# Mutating a helical minibinder against a PqqD family protein

The target was a PqqD family protein, or possibly one domain of it, and the binder was a 91-residue minibinder.

Target sequence: MSKVVDITDKLNFEESPKLVIRGELYTVNDSAEAMLKMMAYFDDQPTAKTVVEVYEILFSEEDRNRINALKLNFQDLTTIIKAAMDLVRGADDDEESPS

Starting binder sequence: MREVARRAREMIRDLRRVRDDPGYFAFLAYLIRPNALSLIAQARRSGGEVSERLERVLRIILRAIERRAEGDMRGFDEDLEEAMRIVREIL

Here is the predicted structure of the unmutated complex.
Amino acid sequence: MSKVVDITDKLNFEESPKLVIRGELYTVNDSAEAMLKMMAYFDDQPTAKTVVEVYEILFSEEDRNRINALKLNFQDLTTIIKAAMDLVRGADDDEESPS
Amino acid sequence: MREVARRAREMIRDLRRVRDDPGYFAFLAYLIRPNALSLIAQARRSGGEVSERLERVLRIILRAIERRAEGDMRGFDEDLEEAMRIVREIL
């Protein structure tokens, strides 16, 4: 008889975090696969391609189309990417300090 | 220039927050460098004493990134402390 172990109680099934931009919701990909891909990129010196790849990992094609339609400058786009990365890395590690 | 000061302060906080994560630090520093250069250009166009102080803050941030890349963690820390002092006087 094959051994079967139910590990459901050991897992977190939290919904993906979201960003709000001008009242619209954008879902940030915080999956384990996304984290593994980004970790591989962070082993090397970042390039412009690294930024594009991270952006494509963090947001679905549909959401990227909506973000791109905002016609943001580079600083605004990097602000969005940083905000998404903060959610994926866990704002929990950087819990908001009251002081 | 107030918005430039807020963005500079956020850059300092970001670099401190990821100080001990070399991969993520490198990524954020890569994003910060062109944004800091853009803000320096903006400060130069505005002119005046506050703008000159903000240009100095942004240049110190860029130097801190370079110092860390060369392994000088003390210089990095000291530069960010100095940059924070200046920007807080503006805000």
């Amino acid at each position: 008889m094959s051994k079967v172990v139910d590990i459901t109680d050991k897992l977190n099934f939290e919904e993906s975090p979201k960003l709000v931009i001008r009242g619209e919701l954008y879902t940030v990909n915080d999956s384990a696969e996304a984290m593994l891909k980004m970790m591989a990129y962070f082993d090397d010196q970042p390039t412009a391609k690294t930024v594009v790849e991270v952006y494509e990992i963090l947001f679905s094609e549909e959401d990227r189309n909506r973000i791109n339609a905002l016609k943001l400058n580079f600083q605004d786009l990097t602000t969005i990417i940083k905000a998404a990365m903060d959610l994926v890395r866990g704002a929990d590690d950087d819990e908001e300090s009251p002081s | 220039m107030r918005e430039v000061a807020r963005r500079a302060r956020e850059m300092i906080r970001d670099l401190r927050r990821v100080r001990d994560d070399p991969g993520y630090f490198a990524f954020l520093a890569y994003l910060i460098r062109p944004n800091a250069l853009s803000l320096i250009a903006q400060a130069r166009r505005s002119g005046g004493e506050v703008s000159e102080r903000l240009e100095r803050v942004l240049r110190i941030i860029l130097r801190a990134i370079e110092r860390r890349a060369e392994g000088d963690m003390r210089g990095f820390d000291e530069d960010l402390e100095e940059a924070m002092r200046i920007v807080r006087e503006i805000l």

All complexes described here were modeled, and every binding outcome is a prediction drawn from those models.

The starting binder laid its second helix across a largely hydrophobic target surface that included Phe42, Val51, Phe74 and Met85. Binder residues Tyr24, Phe27, Tyr30, Leu31 and Pro34 lined that face, and Asn35 hydrogen-bonded to target Thr78. Alongside, the first helix and the following loop formed salt bridges with target Lys82, Asp86 and Arg89. Each trial mutated the incumbent, meaning the best design so far, and was compared with it.

## The loop and the second helix

Trial 1 changed binder Asp21 to Glu, in the loop where the aspartate paired with target Arg89. Predicted affinity held steady, and the starting design remained the incumbent. Glu21 made the same salt bridge, suggesting that the flexible arginine could reach either acid.

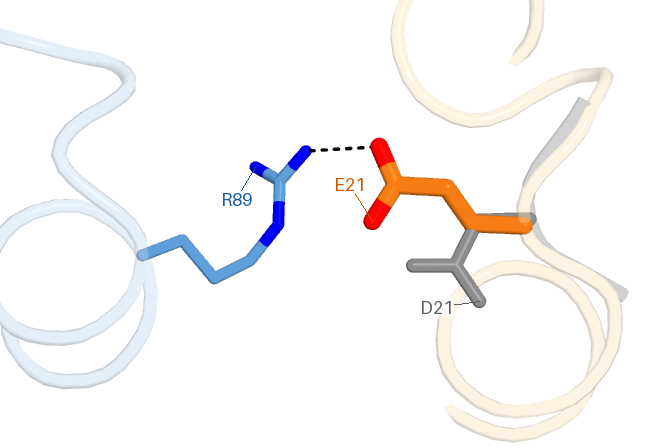
Binder Asp21 to Glu beside target Arg89, with the old side chain in gray, the new one in orange and target residues in blue. Each close-up shows one of several predicted models, with close polar atoms joined by dashes; the text counts only contacts that most of the models share.

Trial 2 combined binder Met11 to Leu, Asp14 to Trp and Tyr30 to Ile. In the first helix, Met11 had no stable target contact, while Asp14 formed a salt bridge with target Lys82. Tyr30 lay against target Pro46, Thr47, Ala48 and Val51 and hydrogen-bonded to the Ala48 backbone. The result was a large predicted loss. The binder could not be placed reliably, so the cause was unclear, though both an ion pair and an aromatic contact had been given up.

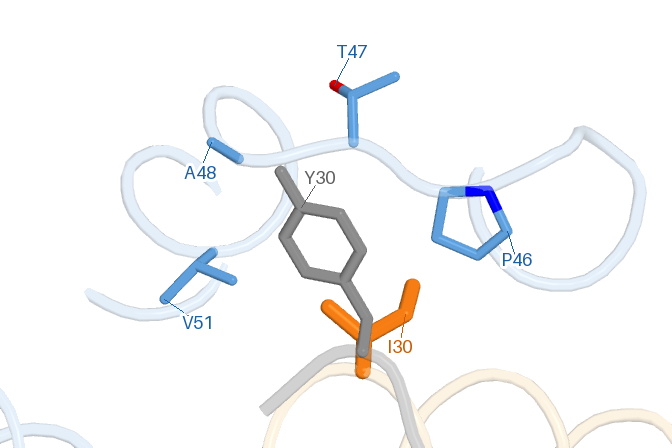
Binder Tyr30 to Ile, with target Pro46, Thr47, Ala48 and Val51.

Trial 3 paired binder Tyr30 to Trp with Leu39 to Val. The tyrosine covered the target stretch around Pro46, and the leucine only grazed target Gln75. Predicted affinity fell, and the binding mode was uncertain. Tryptophan is bulkier and positions its hydrogen-bond donor differently, which may have suited this site poorly, but the valine could also have contributed.

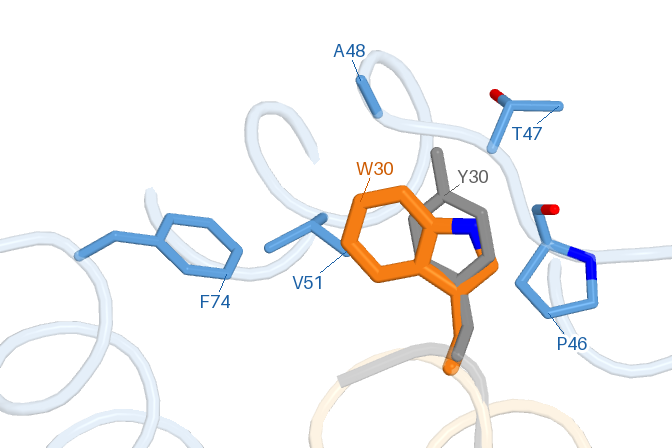
Binder Tyr30 to Trp, with target Pro46, Thr47, Ala48, Val51 and Phe74.

In trial 4, the binder mutations were Leu31 to Ile and Leu58 to Phe. Leu31 rested on target Val51 and Thr78, whereas Leu58, in the third helix, was off the interface. The prediction barely moved, and neither mutation was kept. Ile31 met the same partners and Phe58 found none, consistent with either aliphatic isomer fitting at position 31.

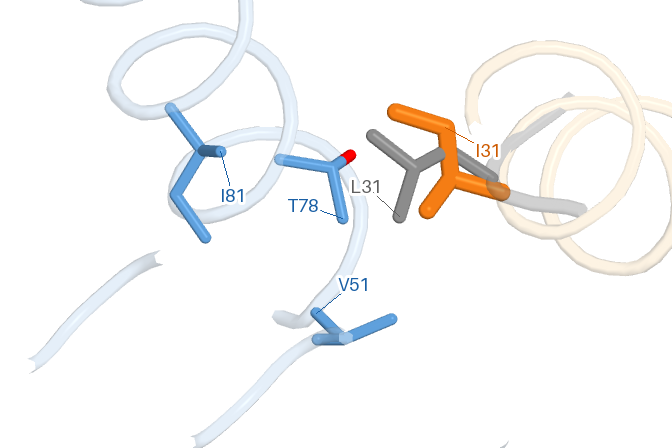
Binder Leu31 to Ile, with target Val51, Thr78 and Ile81.

Trial 5 changed binder Ala26 to Arg, Leu31 to Ile and Leu39 to Asn, all in the second helix. Ala26 touched target Pro46, Leu31 met Val51 and Thr78, and Leu39 brushed Gln75. Predicted affinity rose, and this variant became the incumbent. Arg26 retained the proline contact and reached the backbone of target Phe42 with a hydrogen bond. Asn39 hydrogen-bonded to target Gln75, while binder Arg7 lost its own bond to that residue. Ile31 packed as before, so the new polar contacts were the likelier explanation, although neither was tested alone.

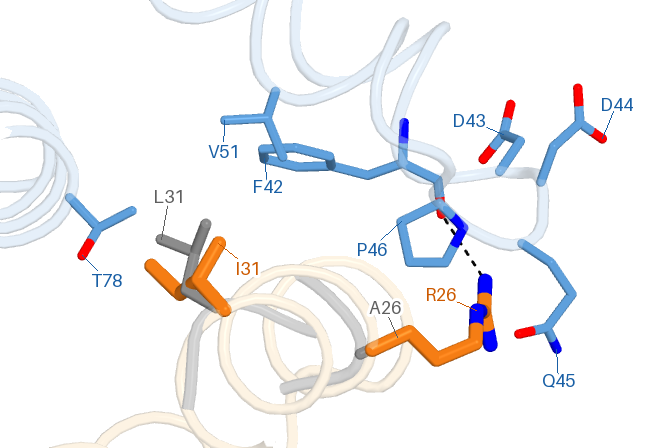
Binder Leu31 to Ile and Ala26 to Arg, with target Phe42 through Pro46, Val51 and Thr78.

## The fourth helix

Trial 6 changed binder Met84 to Arg, at a fourth-helix position with no lasting target contact. A predicted gain followed, and Arg84 was carried forward. The arginine also stayed clear of the target, but binder Leu28 and Ile31 now packed against target Lys82. A small shift in the helical bundle may have been responsible, since no contact at the mutated site explained the gain.

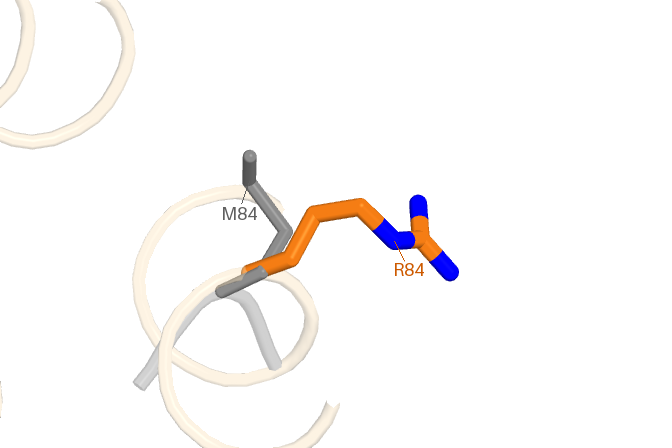
Binder Met84 to Arg, with no target residue near enough to draw.

## The charged edge and the aromatic face

Trial 7 brought together binder Arg7 to Gln, Asp14 to Glu and Tyr24 to Phe. Arg7 leaned on target Gln75, Asp14 paired with Lys82 close to the like-charged Asp86, and Tyr24 packed against Phe42, Met85 and Arg89. The combination gave a predicted loss and was set aside. Gln7 hydrogen-bonded to Gln75, Glu14 kept the salt bridge, and Phe24 added target Met35 to its neighbors. Binder Phe27 also reached target Met85. These apparently favorable contacts did not account for the decline.

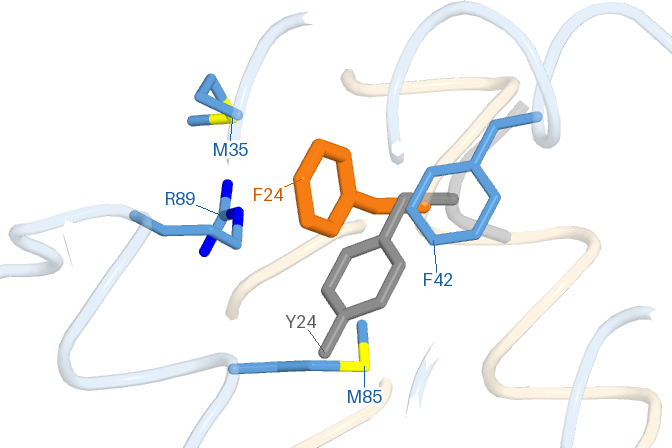
Binder Tyr24 to Phe, with target Met35, Phe42, Met85 and Arg89.

Trial 8 changed binder Arg7 to Lys, Arg17 to Met and Phe27 to Tyr. Arg7 touched target Gln75, and Arg17 lay loosely by Asp86, Arg89, Ala91 and Asp94. Phe27 nestled among target Phe42, Thr50, Val51, Val54 and Ile81. Predicted affinity dropped sharply, and no dependable pose emerged. Burying a hydroxyl in that mostly nonpolar pocket could have been costly, though the arginine replacements could not be ruled out.

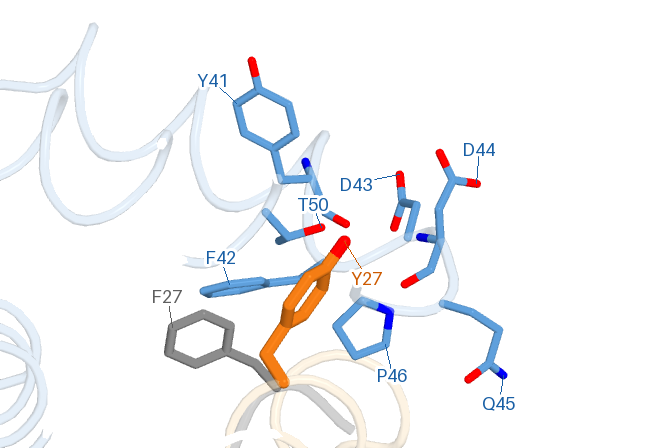
Binder Phe27 to Tyr, laid onto the earlier design's pose, with target Tyr41 through Pro46 and Thr50.

Trial 9 coupled binder Arg17 to Glu with Tyr24 to Phe. The arginine had hovered near target Asp86 and Arg89, and the tyrosine had covered Phe42, Met85 and Arg89. Predicted affinity declined. Phe24 kept those partners and binder Phe27 gained target Met85, but Glu17 put a negative charge beside target Asp86. The salt bridge from binder Asp21 to target Arg89 also disappeared, making a disturbed charge network a plausible cause.

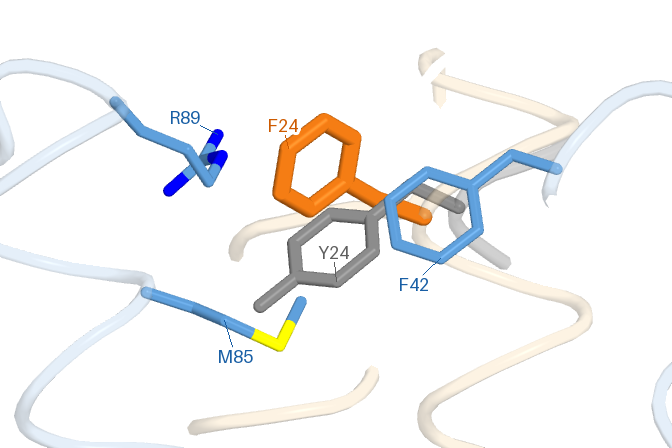
Binder Tyr24 to Phe, with target Phe42, Met85 and Arg89.

In trial 10, the binder received Arg13 to Ala, Gly23 to Tyr and Pro34 to Val. Arg13 formed a salt bridge with target Asp86, Gly23 skimmed Phe42, and Pro34 sat against Phe74. The predicted loss was large. Ala13 no longer reached the target, Tyr23 packed against target Met39 and Phe42, and Val34 still met Phe74. Binder Ile31 lost touch with target Lys82. The missing ion pair, added bulk at the glycine site or altered helix geometry without the proline might each have outweighed the new packing.

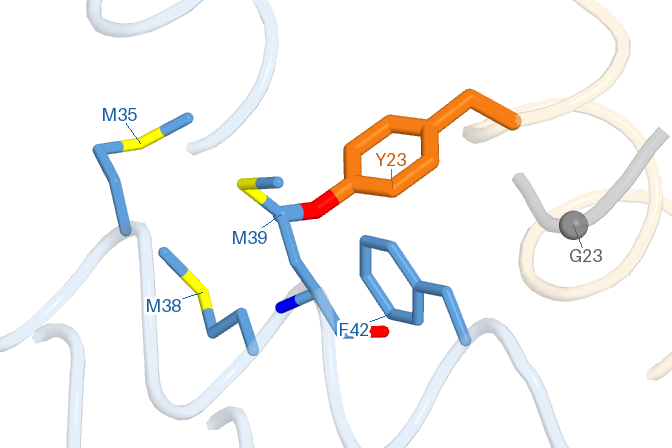
Binder Gly23 to Tyr, with target Met35, Met38, Met39 and Phe42.

Trial 11 changed binder Arg17 to Val and Tyr24 to Arg, replacing a loose neighbor of target Asp86 and the ring that lay on Phe42, Met85 and Arg89. Predicted affinity fell steeply. Val17 touched target Arg89, while Arg24 packed against Phe42 and Arg89 and hydrogen-bonded to the Met85 backbone. As in trial 9, binder Phe27 gained target Met85 and binder Asp21 lost its salt bridge, hinting that Arg17 helped organize this edge. A cation beside target Arg89 was probably also a poor substitute for an aromatic ring.

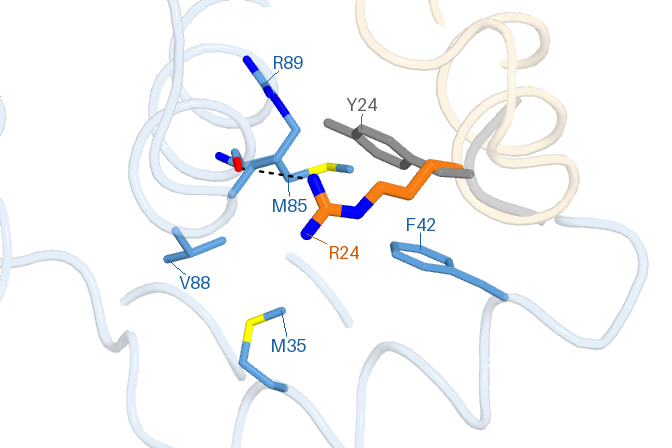
Binder Tyr24 to Arg, with target Met35, Phe42, Met85, Val88 and Arg89.

Trial 12 combined binder Gly23 to Phe, Tyr24 to Arg and Pro34 to Val. The glycine and tyrosine both bordered target Phe42, and the proline met Phe74. Another large predicted loss resulted, with no trustworthy placement of the binder. The mutations echoed those of trials 10 and 11, so crowding at position 23, charge at 24 and loss of the proline all remained possible causes.

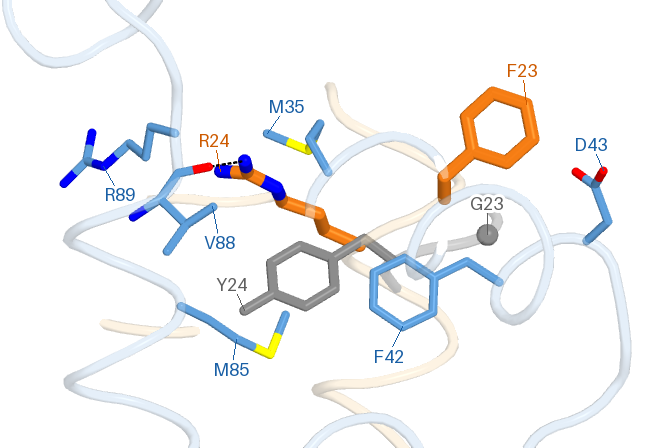
Binder Tyr24 to Arg and Gly23 to Phe, with target Met35, Phe42, Asp43, Met85, Val88 and Arg89.

Trial 13 changed only binder Tyr30 to Asn, removing the side chain that spanned target Pro46 through Ala48 and Val51. Predicted affinity fell far below the incumbent's. Asn30 hydrogen-bonded to the Pro46 backbone and touched Thr47, but no longer reached Ala48 or Val51. Binder Asp14 ceased to lie near target Asp86, with no evident compensation. This single mutation showed that position 30 mattered in the models. Together with the Ile and Trp variants, it suggested a need for tyrosine's particular combination of ring shape and hydrogen-bond reach.

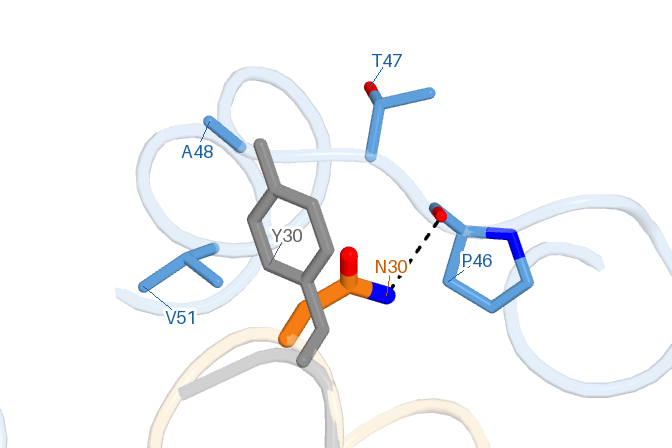
Binder Tyr30 to Asn, with target Pro46, Thr47, Ala48 and Val51.

## The first helix and surrounding positions

Trial 14 made two changes in the binder's first helix, Arg7 to Tyr and Val18 to Ala. Arg7 packed against target Gln75, and Val18 made only glancing contact with Arg89. The pair produced a predicted gain and became the incumbent. Tyr7 preserved the Gln75 packing and added a hydrogen bond to target Asp76, while Ala18 remained marginal. A rigid ring delivering a hydroxyl to the carboxylate was a plausible source of the gain, though the alanine's share was unknown.

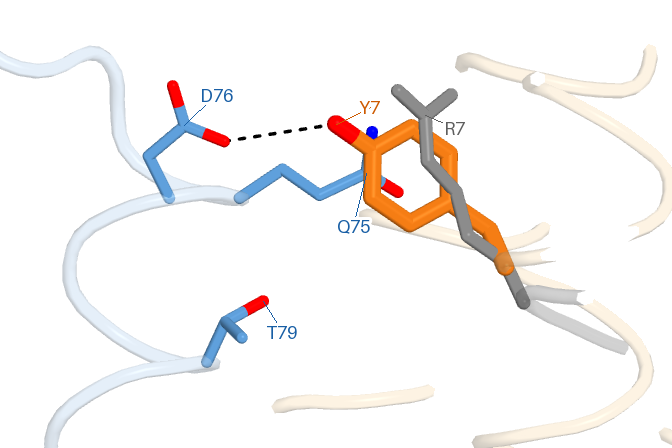
Binder Arg7 to Tyr, with target Gln75, Asp76 and Thr79.

Trial 15 changed binder Glu89 to Ser, at a fourth-helix site that did not engage the target. Predicted affinity was essentially unchanged, so the glutamate stayed. Ser89 made no stable contact either, which probably explained why removing the charge mattered so little.

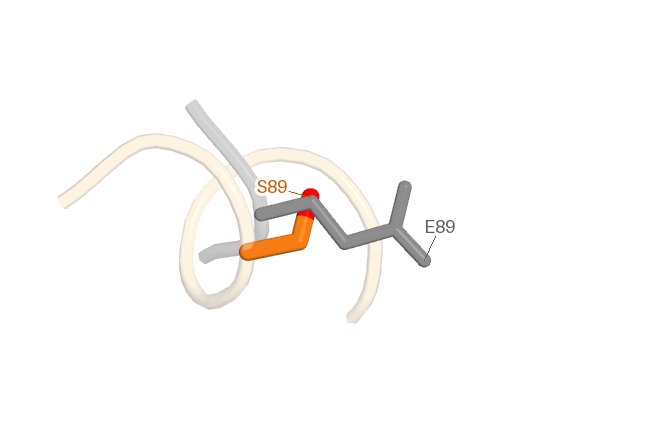
Binder Glu89 to Ser, with no target residue within drawing range.

Trial 16 joined binder Asp21 to Glu with Glu81 to Arg. Asp21 paired with target Arg89, and Glu81 lay off the interface in the fourth helix. There was no appreciable predicted gain or loss, and the incumbent stood. Glu21 preserved the salt bridge and Arg81 found no target partner. Unlike the mutation in trial 6, this added arginine brought no evident benefit.

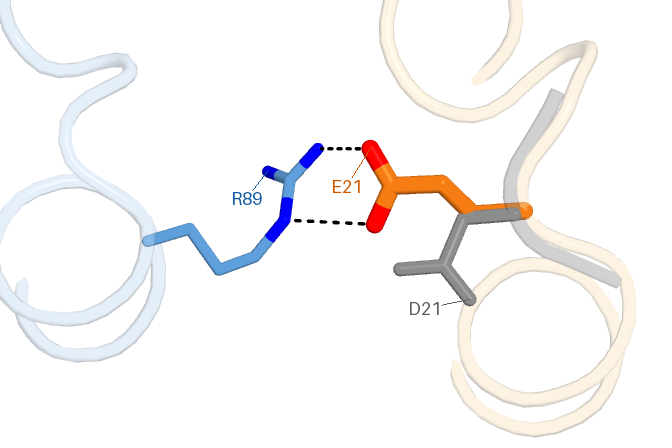
Binder Asp21 to Glu, with target Arg89.

Trial 17 changed binder Arg13 to Ala, Asp14 to Lys and Tyr24 to Phe. Arg13 and Asp14 formed salt bridges with target Asp86 and Lys82, respectively, and Tyr24 lay on Phe42, Met85 and Arg89. The prediction was a severe loss, and the binder's position was unresolved. Removing both ion pairs and facing Lys82 with another lysine probably hurt, although the phenylalanine's effect could not be separated.

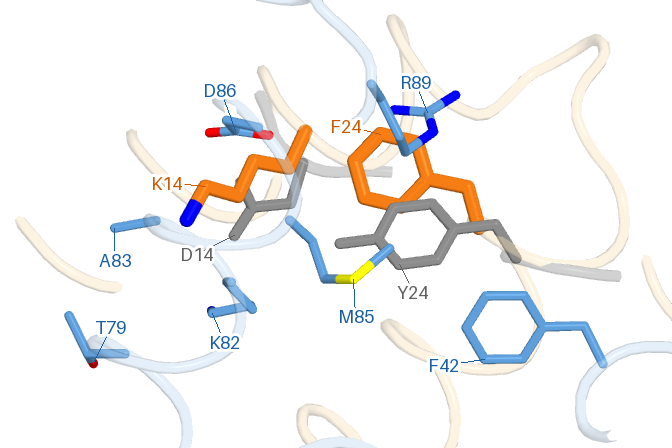
Binder Tyr24 to Phe and Asp14 to Lys, laid onto the earlier design's pose, with target residues including Phe42, Lys82, Met85, Asp86 and Arg89.

## The interface as a whole

The best design came from trial 14. It carried Arg7 to Tyr, Val18 to Ala, Ala26 to Arg, Leu31 to Ile, Leu39 to Asn and Met84 to Arg. Its predicted affinity was far above that of the starting binder, and its interface was modeled with confidence.

Final binder sequence: MREVARYAREMIRDLRRARDDPGYFRFLAYIIRPNALSNIAQARRSGGEVSERLERVLRIILRAIERRAEGDMRGFDEDLEEARRIVREIL

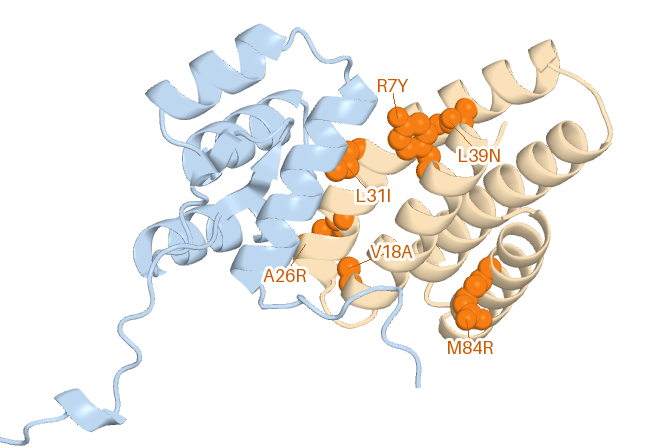
The final complex, with the target in pale blue, the binder in pale orange and side chains that differ from the start as orange spheres.

The predictions favored a nonpolar and aromatic face on the binder's second helix. Tyr30 had the most direct support, lying over target Pro46 through Ala48 and Val51. Tyr24 covered target Phe42 and Met85, Phe27 filled the pocket by Val51, Val54 and Ile81, Leu or Ile fitted position 31, and Pro34 met Phe74.

Around that face, the models favored complementary charges: binder Arg13 and Arg17 for target Asp86, Asp14 for Lys82, and Asp or Glu at position 21 for Arg89. Hydrogen bonds completed the rim, from binder Tyr7 to target Asp76, Arg26 to the Phe42 backbone, Asn35 to Thr78 and Asn39 to Gln75. Binder Arg84 appeared to help indirectly.

The predictions argued most clearly against shrinking binder Tyr30 to a small polar residue. They also disfavored designs that removed or reversed the paired charges, put large rings at Gly23, or replaced Tyr24, Phe27 or Pro34. Those mutations were only tried in combination, so their individual costs remained uncertain.